Engineer: The target is isoform 5 of ubiquitin-conjugating enzyme E2 variant 3.
Target sequence: MEFDCEGLRRLLGKYKFRDLTVEELRNVNVFFPHFKYSMDTYVFKDSSQKDLLNFTGTIPVMYQGNTYNIPIRFWILDSHPFAPPICFLKPTANMGILVGKHVDAQGRIYLPYLQNWSHPKSVIVGLIKEMIAKFQEELPMYSLSSSDEARQVDLLAYIAKITEGVSDTNSKSWANHENKTVNKITVVGGGELGIACTLAISAKVESRSVTQAGV
Starting design, a 65-residue minibinder and the first incumbent: DEVLLSEEELKETEAILAEREADRAEYERENPSNSEESRIMKAIPRRALEIFKAHLKRNRARRAQ

Backbone model:
Amino acid sequence: MEFDCEGLRRLLGKYKFRDLTVEELRNVNVFFPHFKYSMDTYVFKDSSQKDLLNFTGTIPVMYQGNTYNIPIRFWILDSHPFAPPICFLKPTANMGILVGKHVDAQGRIYLPYLQNWSHPKSVIVGLIKEMIAKFQEELPMYSLSSSDEARQVDLLAYIAKITEGVSDTNSKSWANHENKTVNKITVVGGGELGIACTLAISAKVESRSVTQAGV
Amino acid sequence: DEVLLSEEELKETEAILAEREADRAEYERENPSNSEESRIMKAIPRRALEIFKAHLKRNRARRAQ
């Protein structure tokens, strides 16, 4: 598929270095030709808003002999390439977030590559490759159909039943309908598994129960 | 109709350019593989710096008008 550089350039509008942004997305398209981009309103923690380029697609993560197509959304700041992308998991209805070293309860992704971002050593294609590598060590999502997760599925079904009807803060943005069902699903992280998992789930859904019947 | 940078922004960005060229050169020294993927990955920063240089040159020309 030919990449529409001129259309993207026009879409970027007031981006200070939009030719660099276009080049980076062209490079992403060479390696991952199925990502789709648009301009959408991003709401920051302080409630300020900007219209930012974002792109969505899946990345292939091999874990224990299976390939998982992990849905990701990247938000590109208007100061790109001197600011890193803001990256989120974008789970579908039959997927849940596994909170861990690199992913929080809202699905935001944290990587040393993002914290140490320095263009041109740091580029979006390089970021995606690093993200794949980290997720191959620690999977960021789970599917309800995995046989290796049968015990987890039973636990998650119990937690979902207890948390049924909870209004989720993840439904606050224009992306409400994209996230609201999958954010009710429990994740298992590293470190002190029982305590950390319980606290993360409780903080995320306010009335959710976790891992053990008493949560 | 590229965004016109302020004189201050231009000076800051031009001062960074030489540093970023050194970073690119260091990256290439640290990644000596000649695989096709490695060659493509090394070409990305080089192309980005060409675009960056061209952008600054055009911006300077517009400000001189």
The structures and the binding verdicts alike come from computation; nothing here has been measured.
The first design pairs two mutations, Glu2→Trp in the binder's N-terminal loop and Glu26→Gln in its helix 1. How does it fare?

Analyst: It is predicted to bind far more weakly, so the incumbent stays. In the incumbent, the binder's Glu2 sits near the target's Asp19, a pairing of like charges, while Glu26 has no lasting contact with the target. Removing a negative charge near Asp19 might look helpful, but the model finds no docked arrangement it trusts for this design. The contacts don't explain why, and the two mutations can't be separated.

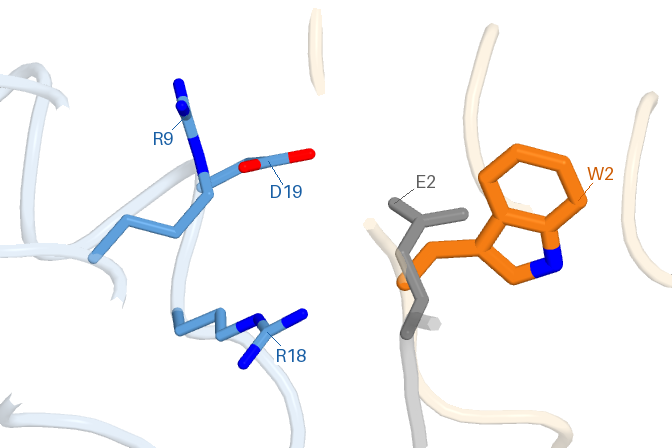
Glu2→Trp in close-up, with the old side chain gray, the new one orange, and target residues Arg9, Arg18 and Asp19 blue. Throughout, dashed lines are the polar contacts of just the one model drawn; only those that persist from model to model count as bonds in the text.

Engineer: Next is a single mutation in the binder's helix 2, Ile44→Ser. What does the model say?

Analyst: Binding is predicted to diminish sharply, and the incumbent stays. Ile44 rests against the target's Asn27, Val123 and Val125. With serine there, the model can't place the binder reliably, so there are no new contacts to compare. The likely reason is that serine is small and polar, a poor substitute for a greasy side chain facing two valines. Since this mutation is alone, the loss belongs to it.

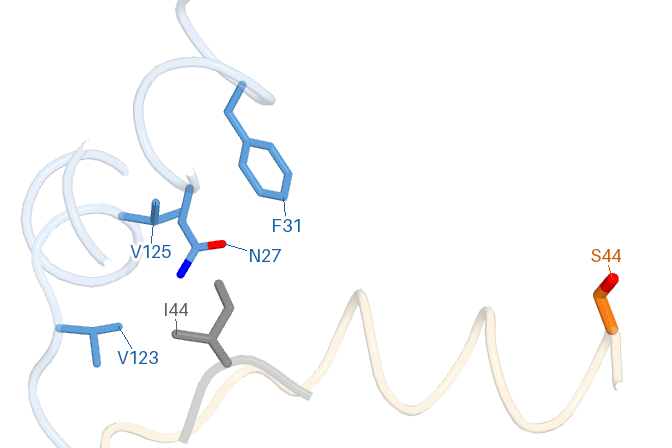
Ile44→Ser laid onto the earlier design's pose, with target residues Asn27, Phe31, Val123 and Val125.

Engineer: One position along helix 2, what about Pro45→Met, again alone?

Analyst: This design is much less likely to bind, by the model, and the incumbent keeps proline. Pro45 lies against the target's Pro120. Methionine is also nonpolar, so polarity doesn't account for the drop. No dependable pose emerges, and the contacts leave the result unexplained.

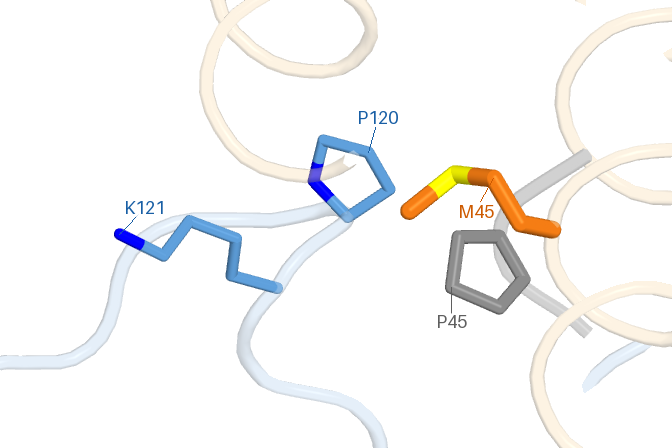
Pro45→Met laid onto the earlier design's pose, with target residues Pro120 and Lys121.

Engineer: Now two together: Val3→Trp in the N-terminal loop and Tyr27→Gln in helix 1.

Analyst: Together they are predicted to diminish binding by a large margin; neither is kept. Val3 touches the target's Lys14 and Lys16, and Tyr27 lies on its Lys121. The model offers no trustworthy pose for the pair. Tryptophan may simply be too bulky for valine's place, but glutamine also gives up an aromatic ring, and this design can't say which matters.

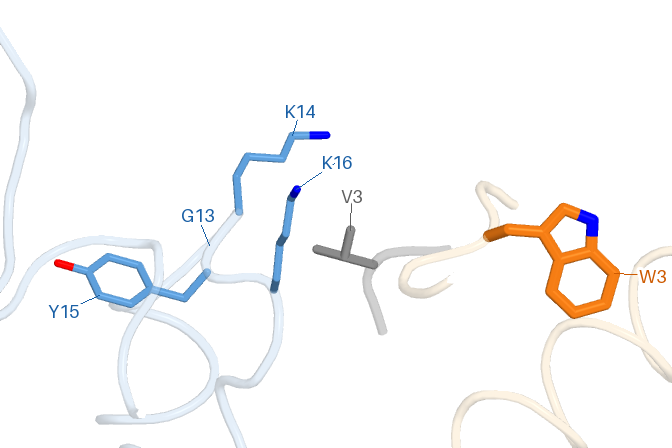
Val3→Trp laid onto the earlier design's pose, with target residues Gly13, Lys14, Tyr15 and Lys16.

Engineer: Ile40→Val in helix 2 is a much smaller change. Does it register?

Analyst: Hardly: predicted binding is about the same, and the incumbent stays with isoleucine. Both side chains pack against the target's Phe31. Valine is slightly smaller but just as nonpolar, which probably explains why so little changes.

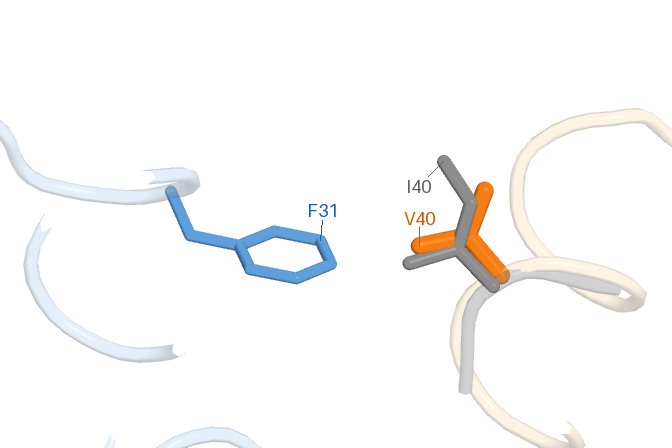
Ile40→Val in close-up, beside target residue Phe31.

Engineer: At the very start of the binder's loop, how does Asp1→Ser do by itself?

Analyst: It is predicted to bind more weakly, a plain loss though not among the largest, and the incumbent stays. Asp1 forms a salt bridge with the target's Arg18, and its backbone hydrogen-bonds to the same residue. Serine has no charge, so it can't keep the salt bridge, which may be the cost. The model gives no reliable pose to show what else shifts.

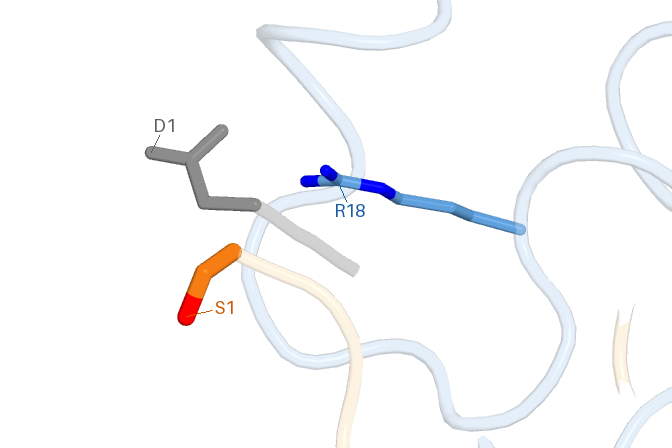
Asp1→Ser in close-up, beside target residue Arg18.

Engineer: Two mutations in helix 2 come next, Glu37→Arg and Leu49→Ile.

Analyst: The pair is far less likely to bind, by the model, and the incumbent is unchanged. Glu37 forms a salt bridge with the target's Lys129, while Leu49 packs against its Pro120. Arginine would put a positive charge near a positive lysine, a plausible source of trouble. Still, Leu49 changes too, and without a credible pose the blame can't be divided.

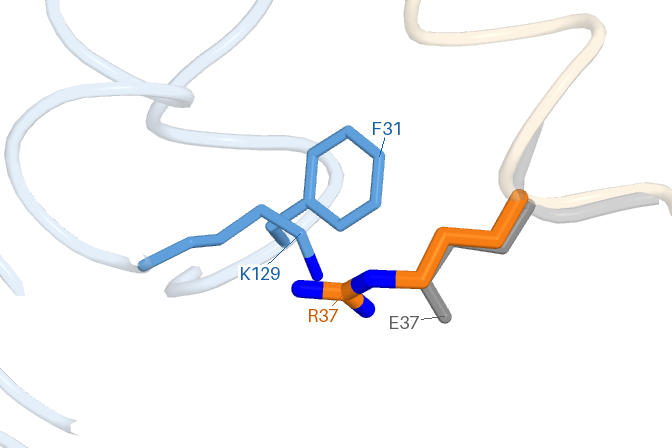
Glu37→Arg laid onto the earlier design's pose, with target residues Phe31 and Lys129.

Engineer: Then Leu5→Phe in the loop, paired with Ala48→Ser in helix 2.

Analyst: This pair is predicted to boost binding strongly, and the design becomes the new incumbent, carrying Phe5 and Ser48. Leu5 touches only the target's Phe17; Phe5 reaches both Phe17 and Lys16. Ala48 has only slight contact with Leu20 and His119, whereas Ser48 hydrogen-bonds to His119. An aromatic ring against Phe17 and a new polar contact could both help, but their shares are unknown. Not every contact improves: Glu9 loses its salt bridge with Lys16, Arg20 its hydrogen bond to Ser118, and Ile44 its packing on Val125, while Arg20 gains contact with Phe82.

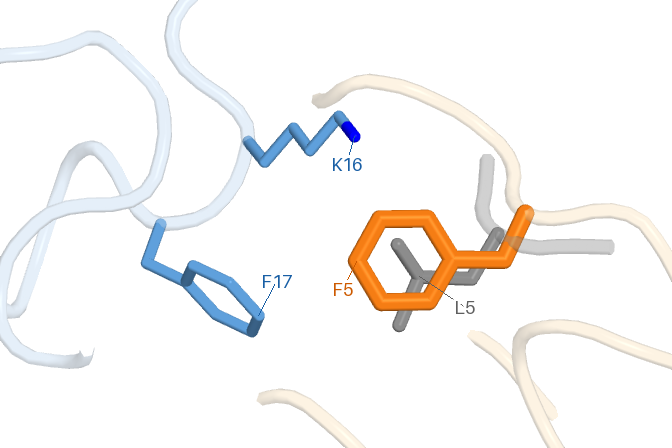
Leu5→Phe in close-up, with target residues Lys16 and Phe17.

Engineer: On that incumbent, Glu2→Trp returns, this time with Ser48→Met.

Analyst: Binding is predicted to be far weaker, and both mutations are dropped. Trp2 only grazes the target's Arg18. Met48 gives up the hydrogen bond to His119 but packs across Leu20, Glu23, Glu24 and His119. Elsewhere, Glu9 regains its salt bridge with Lys16 and Arg20 packs on His119, while His55 leaves Phe17. Losing the polar contact at position 48 may hurt, yet the tally of contacts doesn't account for so large a drop.

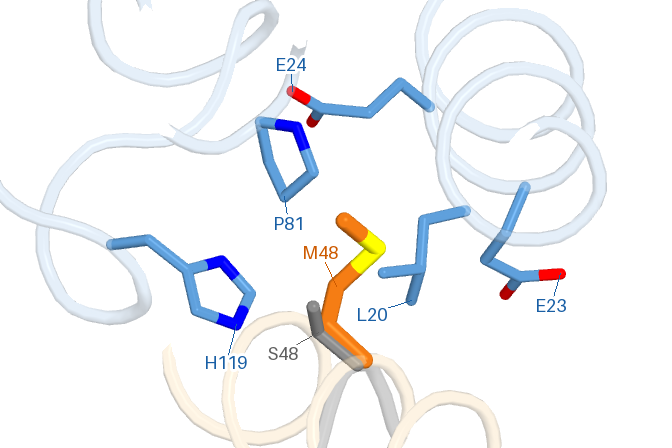
Ser48→Met in close-up, with target residues Leu20, Glu23, Glu24, Pro81 and His119.

Engineer: What about Val3→Pro in the loop with Glu37→Lys in helix 2?

Analyst: That design is predicted to bind much more weakly, so the incumbent holds. Val3 packs on the target's Lys14 and Lys16, and Glu37 pairs with Lys129. Lysine at 37 would set like charges together, which may contribute, but proline is also a marked change for the loop. The model reaches no firm pose that would separate them.

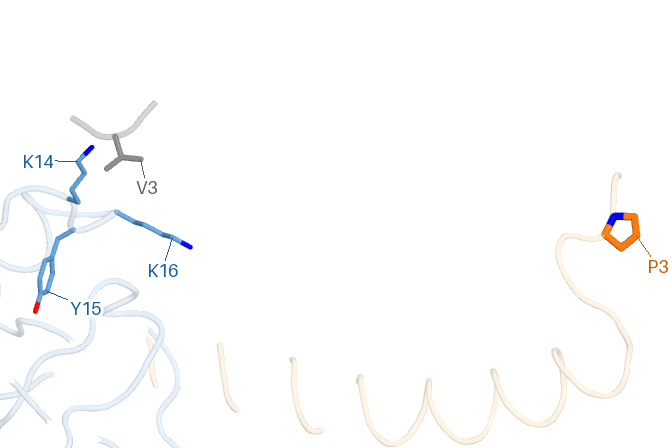
Val3→Pro laid onto the earlier design's pose, with target residues Lys14, Tyr15 and Lys16.

Engineer: And Leu49→Ile again, now beside Arg58→Trp, both in helix 2?

Analyst: Predicted binding falls steeply, and neither mutation is carried forward. Leu49 packs on the target's Pro120; Arg58 forms a salt bridge with its Asp19. Tryptophan is uncharged and can't maintain that bridge, a likely part of the loss. The share due to isoleucine stays open, as no convincing pose comes back.

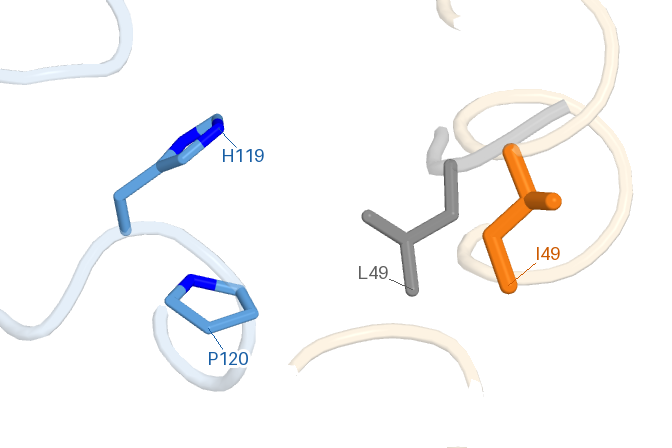
Leu49→Ile in close-up, with target residues His119 and Pro120.

Engineer: Next, Arg24→Ala in helix 1 with Ile51→Thr in helix 2.

Analyst: The pair is predicted to diminish binding plainly, and the incumbent stays. Position 24 has only a marginal contact with the target's Pro120 before and after. Ile51 packs on Asp19, Leu20 and Glu23; Thr51 keeps the first two and hydrogen-bonds to Glu23. Glu26 gains a salt bridge with Lys121 and Glu37 touches Phe31, but Arg20 leaves Phe82 and Arg47 leaves Glu23. Threonine's smaller nonpolar surface may be a handicap, though the pairing prevents a firm assignment.

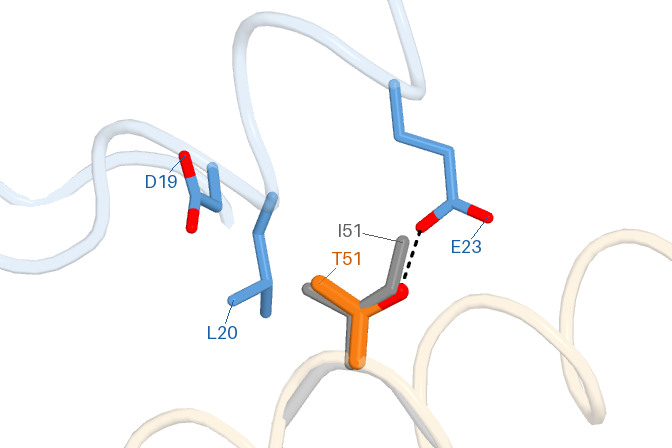
Ile51→Thr in close-up, with target residues Asp19, Leu20 and Glu23.

Engineer: How about Val3→Ser in the loop and Arg20→Phe in helix 1?

Analyst: Much less likely to bind, by the model; the incumbent stands. Val3 packs on the target's Lys14 and Lys16. Arg20 lies on Phe82 and Pro120 and hydrogen-bonds to the backbone of His119. Phenylalanine could still offer nonpolar contact, but its side chain can't form that hydrogen bond, which may matter. With the pose unresolved, serine's part can't be judged.

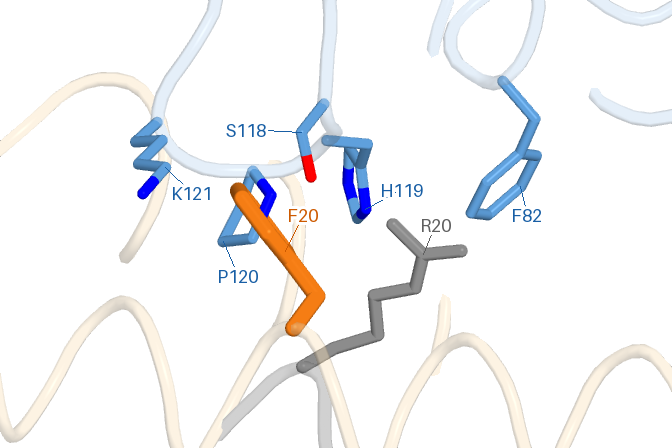
Arg20→Phe laid onto the earlier design's pose, with target residues Phe82, Ser118, His119, Pro120 and Lys121.

Engineer: Pro45→Met comes round again, alone, on the incumbent with Phe5 and Ser48.

Analyst: Here it is predicted to bind more tightly, and Met45 joins the incumbent. Pro45 packs on the target's Pro120; Met45 covers Pro120 and Lys121, perhaps because its side chain is longer. His55 also gains a hydrogen bond to the backbone of Lys16, although Met41 loses contact with Val125 and Lys129. The same mutation counts against the starting design, so its value depends on its surroundings. The contacts don't show how Phe5 or Ser48 might change the verdict.

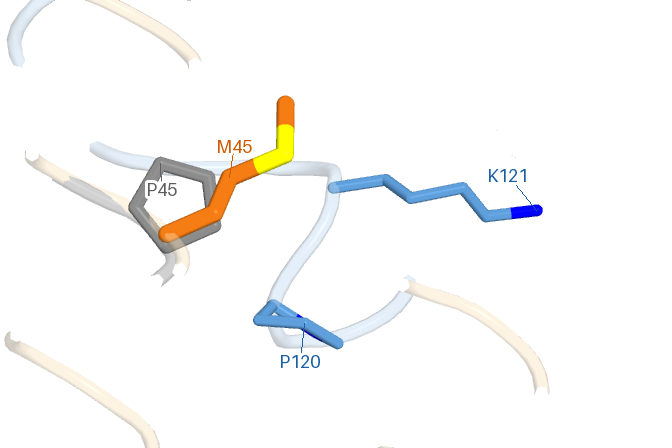
Pro45→Met in close-up, with target residues Pro120 and Lys121.

Engineer: Now Phe5→Tyr in the loop with Leu49→Ala in helix 2.

Analyst: The model predicts a severe loss of binding, and the incumbent keeps Phe5 and Leu49. Tyr5 still packs on the target's Lys16 but no longer on Phe17, and Ala49 has no lasting contact where Leu49 meets Pro120. Val3 also loses Lys14, Thr13 loses Phe17, and His55 loses its hydrogen bond to Lys16's backbone. Alanine is probably too small to reach Pro120, but the wider losses can't be pinned on either mutation.

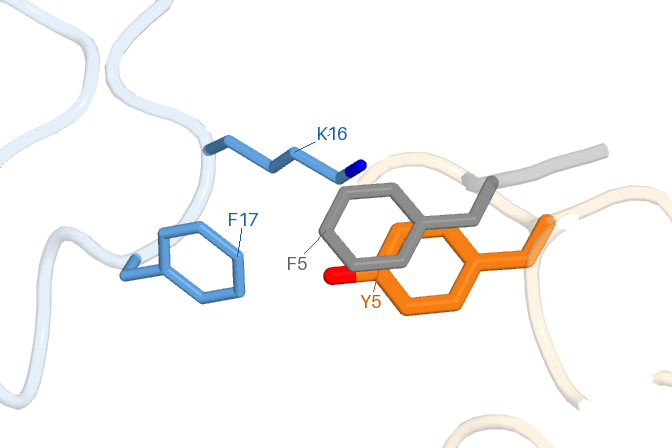
Phe5→Tyr in close-up, with target residues Lys16 and Phe17.

Engineer: Two more in helix 2: Arg47→Lys and Leu49→Ser.

Analyst: This pair is also predicted to bind far more weakly, leaving the incumbent in place. Lys47 keeps arginine's packing on the target's Glu23, but Ser49 makes no stable contact with Pro120. Asp1 gains a salt bridge with Arg18 and Arg20 packs on His119, while Tyr27 leaves Lys121. Serine's small, polar side chain is a reasonable suspect, not a proven one.

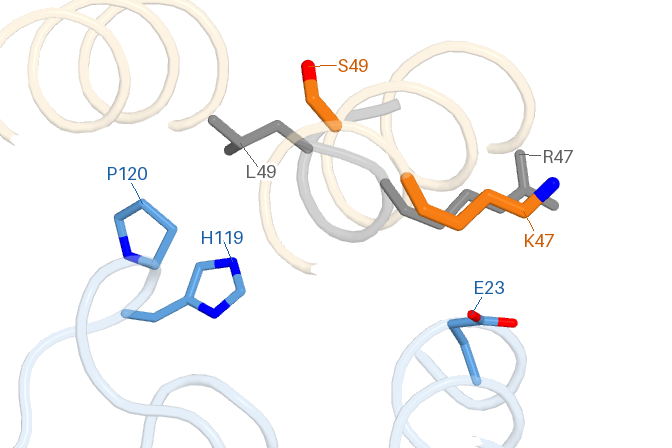
Arg47→Lys and Leu49→Ser in close-up, with target residues Glu23, His119 and Pro120.

Engineer: And Asp1→Ser once more, now with His55→Gln in helix 2?

Analyst: The pair is predicted to boost binding, so Ser1 and Gln55 enter the incumbent. Asp1 has only slight contact with the target's Arg18 in this incumbent, and Ser1 just grazes Gly13 and Arg18. There may be less to lose here than in the starting design. Gln55 retains both of histidine's contacts, a hydrogen bond to the backbone of Lys16 and packing on Phe17. Met41 gains Val123. The contacts barely change, so they don't say which mutation helps.

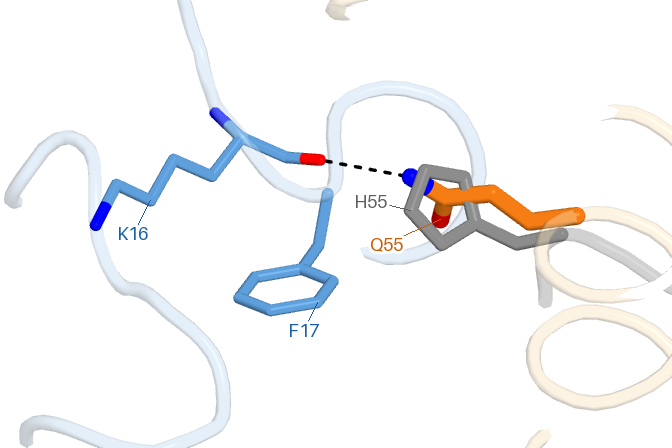
His55→Gln in close-up, with target residues Lys16 and Phe17.

Engineer: Which design ends up best overall?

Analyst: This last one, predicted to bind far more tightly than the starting design. It carries Asp1→Ser, Leu5→Phe, Pro45→Met, Ala48→Ser and His55→Gln.
Final design: SEVLFSEEELKETEAILAEREADRAEYERENPSNSEESRIMKAIMRRSLEIFKAQLKRNRARRAQ

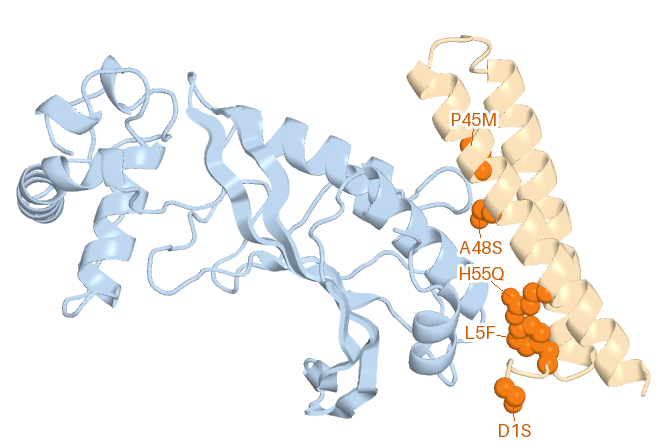
The whole final complex, with the target pale blue, the binder pale orange, and the side chains that differ from the start shown as orange spheres.

Engineer: So what does this target want from a binder?

Analyst: The predictions favor a nonpolar core along helix 2. Ile44 faces Val123, and serine there is costly even alone. Ile40 meets Phe31 and tolerates valine. Ile51, against Asp19, Leu20 and Glu23, also looks best left nonpolar, though threonine was tried only alongside another mutation. Leu49 covers Pro120; isoleucine, alanine and serine all appear in losing designs, always with a partner, so leucine is the cautious choice.

Around Phe17, the predictions favor phenylalanine at position 5, with Phe52 and Gln55 packing nearby. Tyrosine at 5 loses the Phe17 contact, but in a paired design. At 48, a small serine that hydrogen-bonds to His119 looks better than bulky methionine, again with paired evidence.

Charges should complement the target: Glu37 with Lys129, Arg58 with Asp19, and Arg47 with Glu23. Positive residues at 37 are best avoided, though neither was tested alone. Arg20 is worth keeping for Phe82, Pro120 and the backbone of His119. Val3 also looks worth keeping, since tryptophan, proline and serine all sit in losing pairs. Glu2 is less clear: it lies near like-charged Asp19, yet both designs with tryptophan there do badly.

Finally, context matters. Met45 and Ser1 each lose in the starting design and appear in later gains, Met45 alone and Ser1 with Gln55. A mutation that fails in one design may merit another look once its surroundings change.